Mutating a minibinder against an HTH lysR-type domain-containing protein

The target is an HTH lysR-type domain-containing protein from a Planctomycetaceae bacterium.

Target sequence: MPSRLQSPVITARAKVWLEANGEYVFGLGIGNILKAVDQEGSIKAAAEVVGKSYRHIWTRIKETERALGLSLVETTVGGHQPRRSELTREAQALVRKFDRLHRRVHQLVEKESSSMLRAIGDSRETTAP

Starting binder sequence: MSLEARLYELARERLRKLLKKQGAPLTVVVEVFLRIGDRYYFFFFVFDENGNVRVYTAEYDDNGTLLRFQ

Predicted complex (target, then binder):
């Protein structure tokens, strides 16, 4: 290895998710799907926005509902009226709380990464001959 | 598969087995990855239903050797 030092590579990222009995049940991906459903009013339109098939999105939602034991999306079927899909109150709360947690974790990681880079710089200065 | 992705899966599996053994029914997991030069760090913050947190750390070198898990 060359004796000349280059700035160290520092990469920081974070992931946040929920587990039940050690298994993944809810995270950023399903959170984004639910937000798209809330914004678009249908699972089909949400699938287009997130760039996935309708069946993929529907399956992800149903798997998550089963894993949490909660209803997250309700779809109305009223004769001649178009289908509409809405988030339950539980899903709205979960999405809001998860978004807040995710944002705060990422802000913390960004802040601490910058602090670590400064600490490395300071240590190199104090060890100069 | 990148070294980072492979090491993540190894660290994640170690954690999963540990958490299943402890019987934690619902948790929030925050994983923070940090790479500094040739060192790969995975920090897992595991919050239980009571708000208690446990922190698990996995450290690997650039050959994929586990240096520490606690």
């Amino acid at each position: 290895m060359p004796s000349r030092l280059q700035s160290p590579v520092i990469t920081a990222r974070a992931k946040v998710w929920l587990e039940a009995n050690g298994e993944y049940v809810f995270g950023l991906g399903i959170g984004n799907i639910l937000k798209a459903v809330d914004q678009e009013g249908s699972i089909k339109a949400a699938a287009e926005v997130v760039g996935k098939s309708y069946r993929h999105i529907w399956t992800r939602i149903k798997e998550t509902e089963r894993a949490l034991g909660l209803s997250l999306v309700e779809t109305t079927v009223g004769g001649h009226q178009p289908r509409r899909s809405e988030l339950t109150r539980e899903a709205q709360a979960l999405v809001r709380k998860f978004d807040r947690l995710h944002r705060r974790v990422h802000q913390l990681v960004e802040k601490e990464s910058s602090s670590m880079l400064r600490a490395i710089g300071d240590s190199r200065e104090t060890t100069a001959p | 598969m990148s070294l980072e992705a492979r090491l993540y899966e190894l660290a994640r599996e170690r954690l999963r087995k540990l958490l299943k053994k402890q019987g934690a029914p619902l948790t929030v997991v925050v994983e923070v990855f940090l790479r500094i030069g040739d060192r790969y760090y995975f920090f897992f913050f595991v919050f239980d239903e009571n708000g208690n947190v446990r922190v698990y750390t996995a450290e690997y070198d650039d050959n994929g050797t586990l240096l520490r898990f606690q």

All structures and outcomes here are model predictions, and none has been tested by experiment.

1. The first candidate pairs Y8->E with V30->I. Y8, on the binder's first helix, rests against target K15, and V30, on its first strand, meets target V16 and V105. Would these mutations be a step backward? No, they are a predicted step forward, and this candidate becomes the working design. E8 forms salt bridges with target R13 and K15, while I30 keeps valine's partners. Binder V32 eases away from target V109, and binder R12 ends up near the like-charged target K15. Charge pairing or the larger hydrophobic side chain could explain the gain, but their contributions cannot be separated.

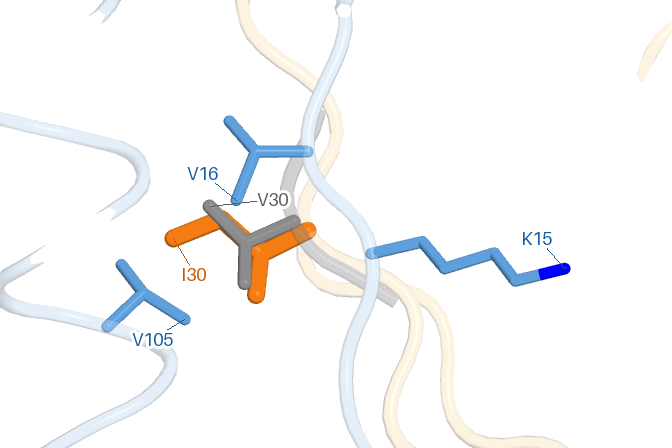
V30->I, with the old side chain in gray, the new one in orange, and target K15, V16 and V105 in blue. The close-ups each come from a single predicted structure, whose polar contacts are dashed; a bond that most other predictions lack is treated as absent in the text.

2. The mutation R35->K changes a strand residue that touches target V9 and shares a backbone hydrogen bond with target T11. How would you characterise the outcome? Predicted binding is about unchanged, and the working design keeps R35. Lysine retains the backbone bond but gives up the V9 contact, which suggests that this contact adds little.

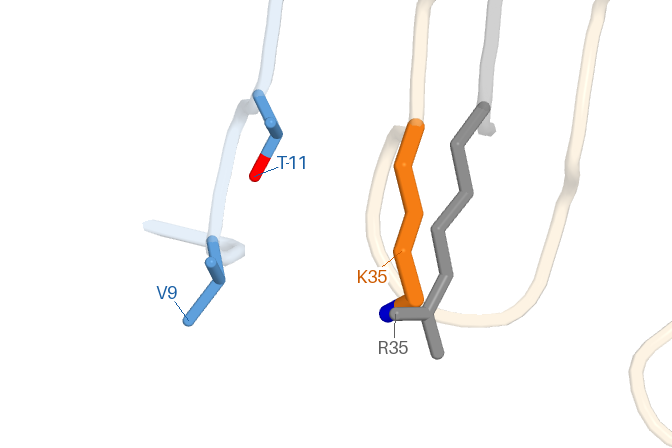
R35->K beside target V9 and T11.

3. I30->T and E31->P alter neighbours on the binder's strand. I30 sits against target V16 and V105, while E31 touches target W17 and bonds backbone to backbone with target K15. Can you tell whether the pair damages the interface? Yes, predicted binding suffers badly, and the candidate is dropped. The binder can no longer be placed reliably on the target. Proline lacks the amide hydrogen used in strand pairing, and threonine brings a hydroxyl to a hydrophobic patch, so either could be responsible.

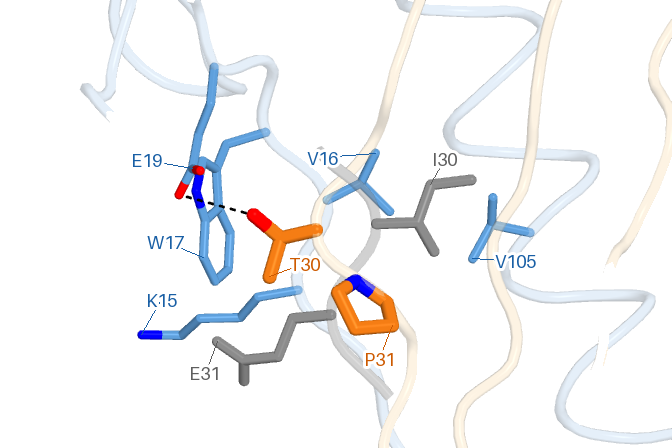
I30->T and E31->P with target K15, V16, W17, E19 and V105.

4. V29->A trims a strand residue that lies against target W17 and E19 and pairs with the backbone of W17. If it went into the binder, would the complex be more or less stable? Far less stable, by prediction, so V29 stays. No dependable bound arrangement emerges. Alanine can make the same backbone bond, so the likely losses are valine's packing and its stronger preference for a strand.

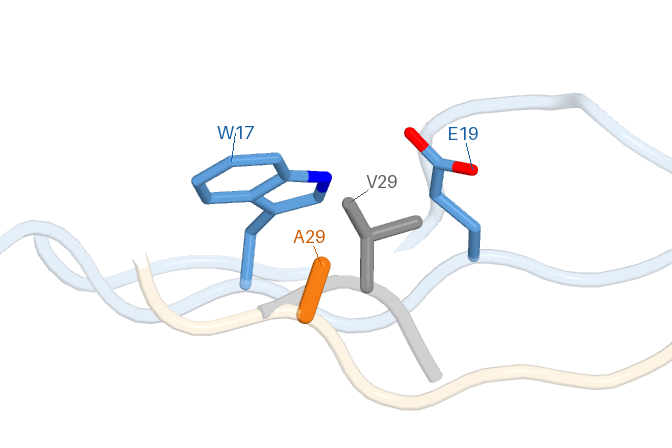
V29->A next to target W17 and E19.

5. This candidate combines E8->Q, at the helix residue salt-bridged to target R13 and K15, with E31->D, at the strand residue that meets target W17 and the K15 backbone. Would that set the binder back? Yes, modelled binding worsens sharply, and neither mutation is kept. The complex is too uncertain to show new contacts. Glutamine removes a charge, and aspartate is shorter and less suited to strands than glutamate, so both are plausible causes.

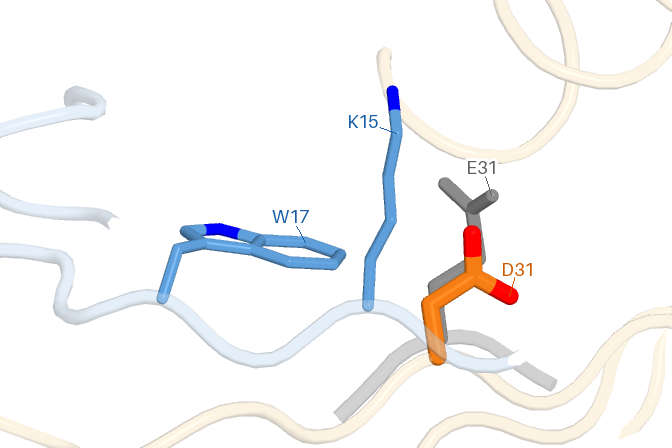
E31->D with target K15 and W17.

6. I30->E puts an acid at the strand position that contacts target V16 and V105. How would you describe the effect on binding? It is predicted to be severely impaired, and the working design keeps I30. The binder finds no convincing position on the target. Burying a charge against these valines is probably costly, which points to a need for a hydrophobic side chain here.

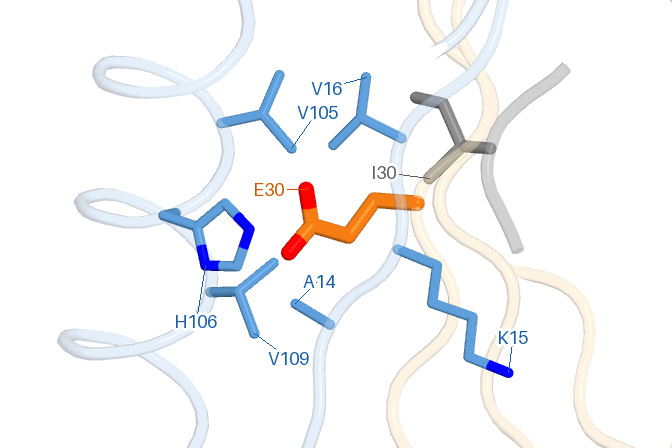
I30->E among target A14, K15, V16, V105, H106 and V109.

7. F33->D replaces a strand residue that leans on target R13 and hydrogen-bonds to its backbone. Can you say whether this harms the interface? No, binding is expected to hold at about the same level, and the working design stays as it is. D33 keeps the backbone bond without the packing, and binder E8 loses its salt bridge to target R13. The aromatic ring appears dispensable, although an acid near that arginine may offer some compensation.

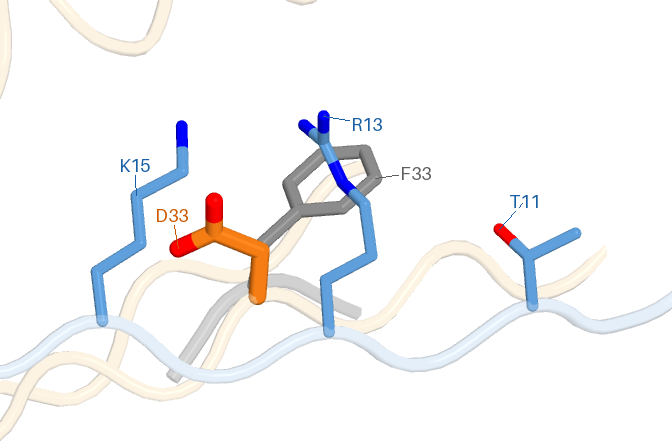
F33->D near target T11, R13 and K15.

8. R12->V and E31->W change two binder residues that touch target W17. R12, on the helix, also lies near the positive target K15, whose backbone pairs with E31. With both mutations, would the complex be more or less stable? Less stable in the model, so the candidate is set aside. Its contacts cannot be read with confidence. Valine is a poor helix former and tryptophan may crowd target W17, but neither effect is isolated.

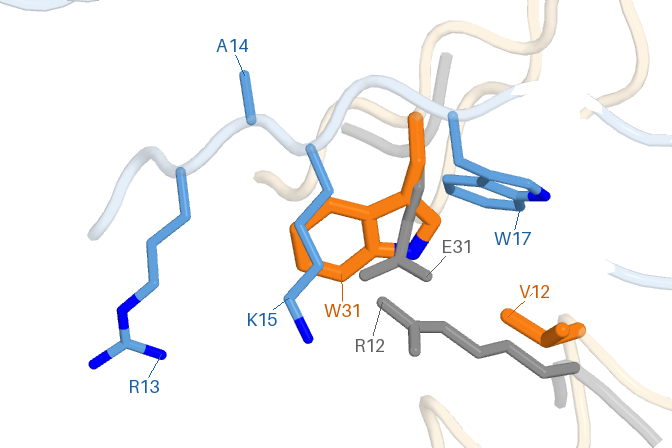
R12->V and E31->W with target R13, A14, K15 and W17.

9. R12->Y changes only the helix arginine that rests on target W17 close to target K15. Would this be a step backward? No, it is a large predicted step forward, and Y12 enters the working design. The tyrosine lies against target W17 and E19 and forms a hydrogen bond with E19. It probably helps by removing the repulsion with K15 while offering a ring and a hydroxyl to a surface that is part aromatic and part polar.

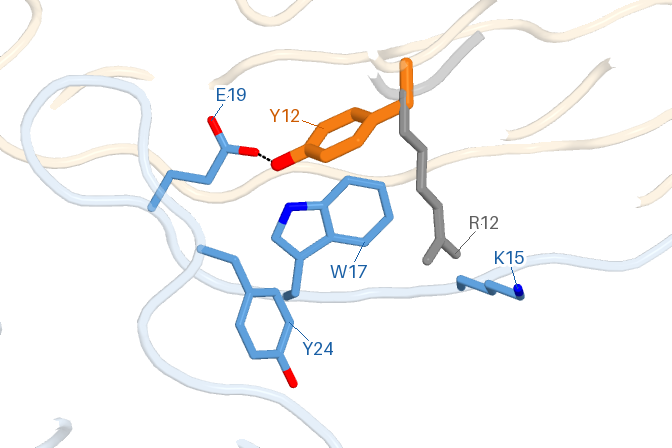
R12->Y beside target K15, W17, E19 and Y24.

10. Here L26->E accompanies V29->A on the binder's strand. L26 only grazes target E19, A20 and L68, whereas V29 packs against target W17 and E19 and bonds to the W17 backbone. How would you characterise the result? Computed binding is greatly impaired, and both mutations are discarded. No trustworthy complex is obtained. V29->A was very damaging alone and may be enough to explain this, leaving the effect of L26->E unknown.

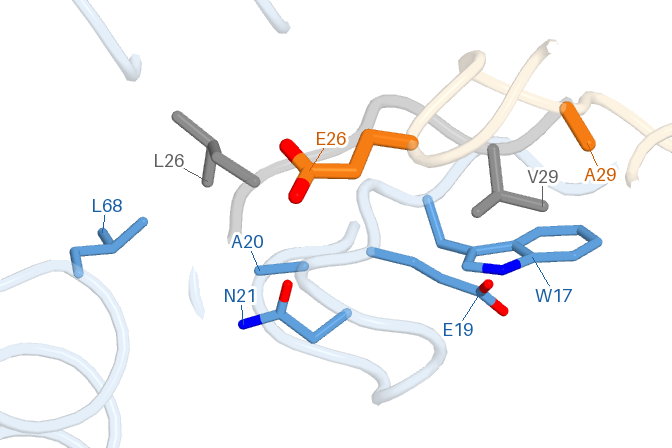
L26->E and V29->A with target W17, E19, A20, N21 and L68.

11. E4->W replaces a helix residue salt-bridged to target R13, and E31->I replaces the strand residue at target K15 and W17. Can you tell whether they damage the interface? Yes, binding is predicted to suffer heavily, so both glutamates remain. W4 lies against R13 with no salt bridge, and I31 keeps the backbone bond while touching K15 and W17. Binder E8 and V32 gain packing with target K15 and V109 respectively, but binder F44, on the second strand, loses target W17. Removing two acids near a positive patch may outweigh the added packing, though neither mutation can be blamed alone.

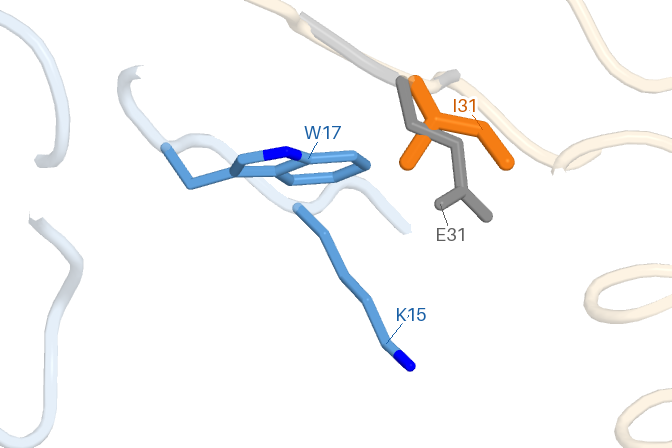
E31->I against target K15 and W17.

12. L26->Q and F33->Y both lie on the binder's first strand. L26 brushes target E19, A20 and L68, and F33 meets target R13 through packing and a backbone bond. Would they leave the complex more or less stable? Much less stable, according to the prediction, and the working design is unchanged. The binder's placement becomes uncertain. The contacts do not explain so large a loss, since L26 touches little and position 33 tolerated aspartate earlier.

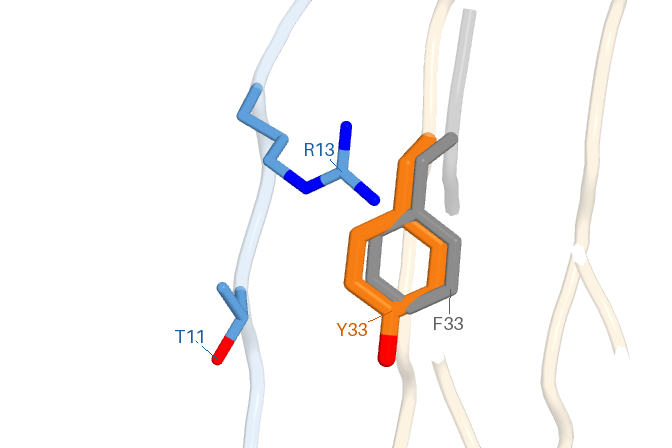
F33->Y with target T11 and R13.

13. This candidate joins V32->Q to F33->Y. On the strand, V32 makes light contact with target R13, A14 and V109, next to where F33 rests on target R13. Would the pair be a setback? Yes, predicted binding is far worse, and neither is carried forward. Q32 skims R13 and A14 but leaves V109, while Y33 keeps the R13 contacts and adds target T11. A polar side chain facing V109 may be the problem, but tyrosine also appears in the previous candidate and cannot be cleared.

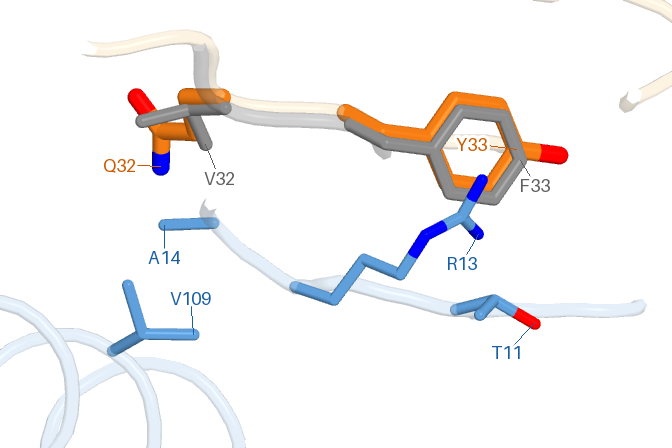
V32->Q and F33->Y near target T11, R13, A14 and V109.

14. Y12->I replaces the helix tyrosine that contacts target W17 and E19, and T27->V alters a strand residue paired with the backbone of target E19. How would you sum up the outcome? Modelled binding is about the same, so the working design retains Y12 and T27. I12 touches W17 but loses E19 and its hydrogen bond. V27 keeps the backbone bond and adds packing on E19, while binder R16 gains a salt bridge to that glutamate and packs against it and target G22. These gains may offset the loss, or an uncharged side chain on W17 may supply much of what position 12 needs.

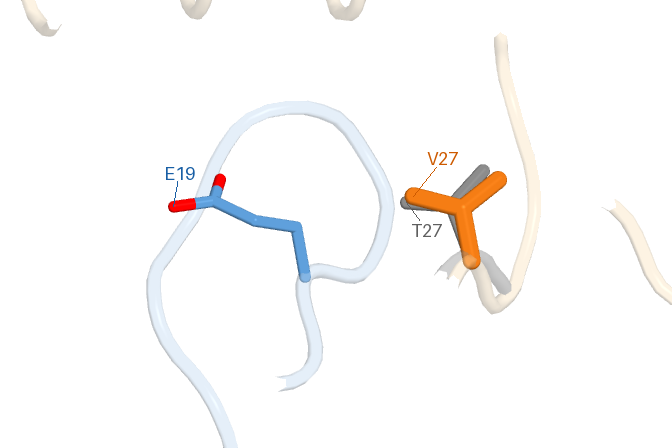
T27->V beside target E19.

15. L19->N changes a binder helix residue that scarcely reaches target E19, and P25->S changes a loop residue whose backbone bonds to target N21. Can you say whether they hurt the interface? No, binding is predicted to benefit, and both join the working design. Binder N19 hydrogen-bonds to target E19, and S25 keeps the backbone bond to N21, although binder A24 loses its own. The new polar contact or a more flexible loop could account for the improvement, as neither mutation is tried alone.

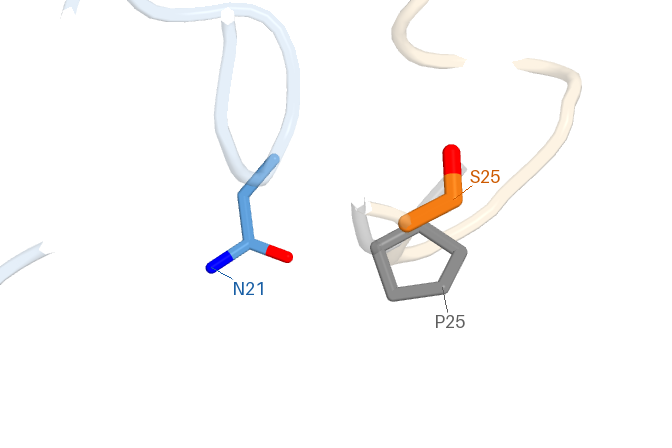
P25->S next to target N21.

16. V32->T alters a strand residue that, in the current working design, packs against target V109. If it went into the binder, would the complex be more or less stable? Less stable, the model predicts, so V32 stays. T32 makes only glancing contact with target R13, A14 and V109. Threonine has nearly the shape of valine, so the likely cause is a hydroxyl where a methyl group met a hydrophobic surface.

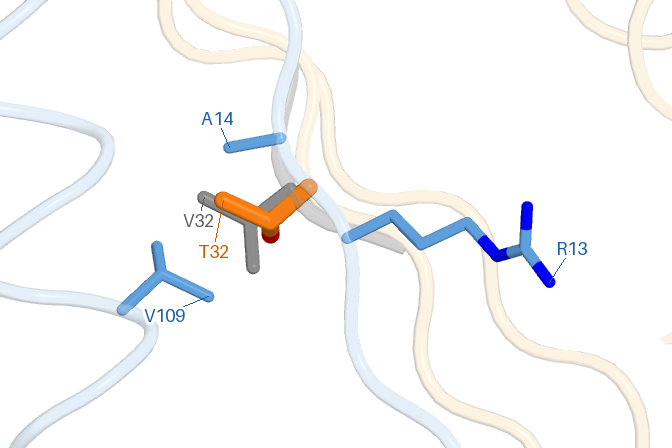
V32->T with target R13, A14 and V109.

The best design overall is candidate 15, which carries Y8->E, R12->Y, L19->N, P25->S and V30->I. It is predicted to bind far better than the starting binder, and its interface is modelled with confidence.

Final binder sequence: MSLEARLEELAYERLRKLNKKQGASLTVVIEVFLRIGDRYYFFFFVFDENGNVRVYTAEYDDNGTLLRFQ

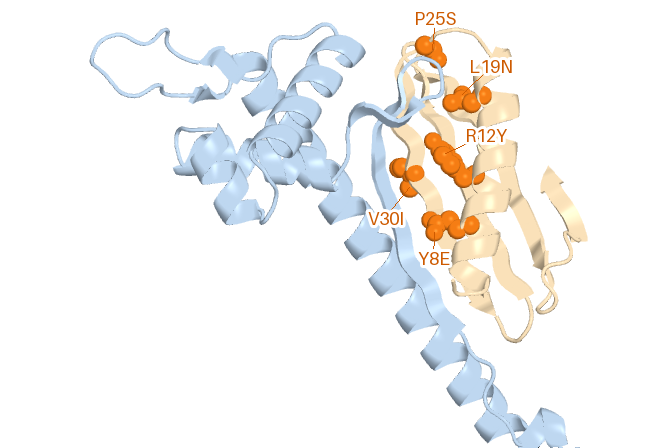
The whole final complex, with the target in pale blue, the binder in pale orange and the side chains that differ from the start as orange spheres.

The predictions favor a binder that lays a strand alongside the target's own, with backbone hydrogen bonds from the odd-numbered binder positions 25 to 37 to the target stretch running from N21 back to V9. The middle of this strand does best with branched hydrophobic side chains: V29 on target W17 and E19, I30 on target V16 and V105, and V32 on target V109. Binder V28 and F44 also pack on target L18 and W17 respectively, though neither is varied.

Around that core, the favored design sets binder acids E4, E8 and E31 near target R13 and K15, and binder R16 and K20 against target E23. Position 12 prefers tyrosine to arginine, the clearest gain from a single mutation, and isoleucine serves about as well when accompanied by V27. Binder N19 and S25 are favored as a pair, while aspartate at 33 and lysine at 35 are tolerated.

The predictions argue against shrinking binder V29 to alanine, putting a charge at 30 or making 32 polar. They also counsel caution about replacing E31 or placing tyrosine at 33: every candidate that does so loses predicted binding, although each carries a second mutation.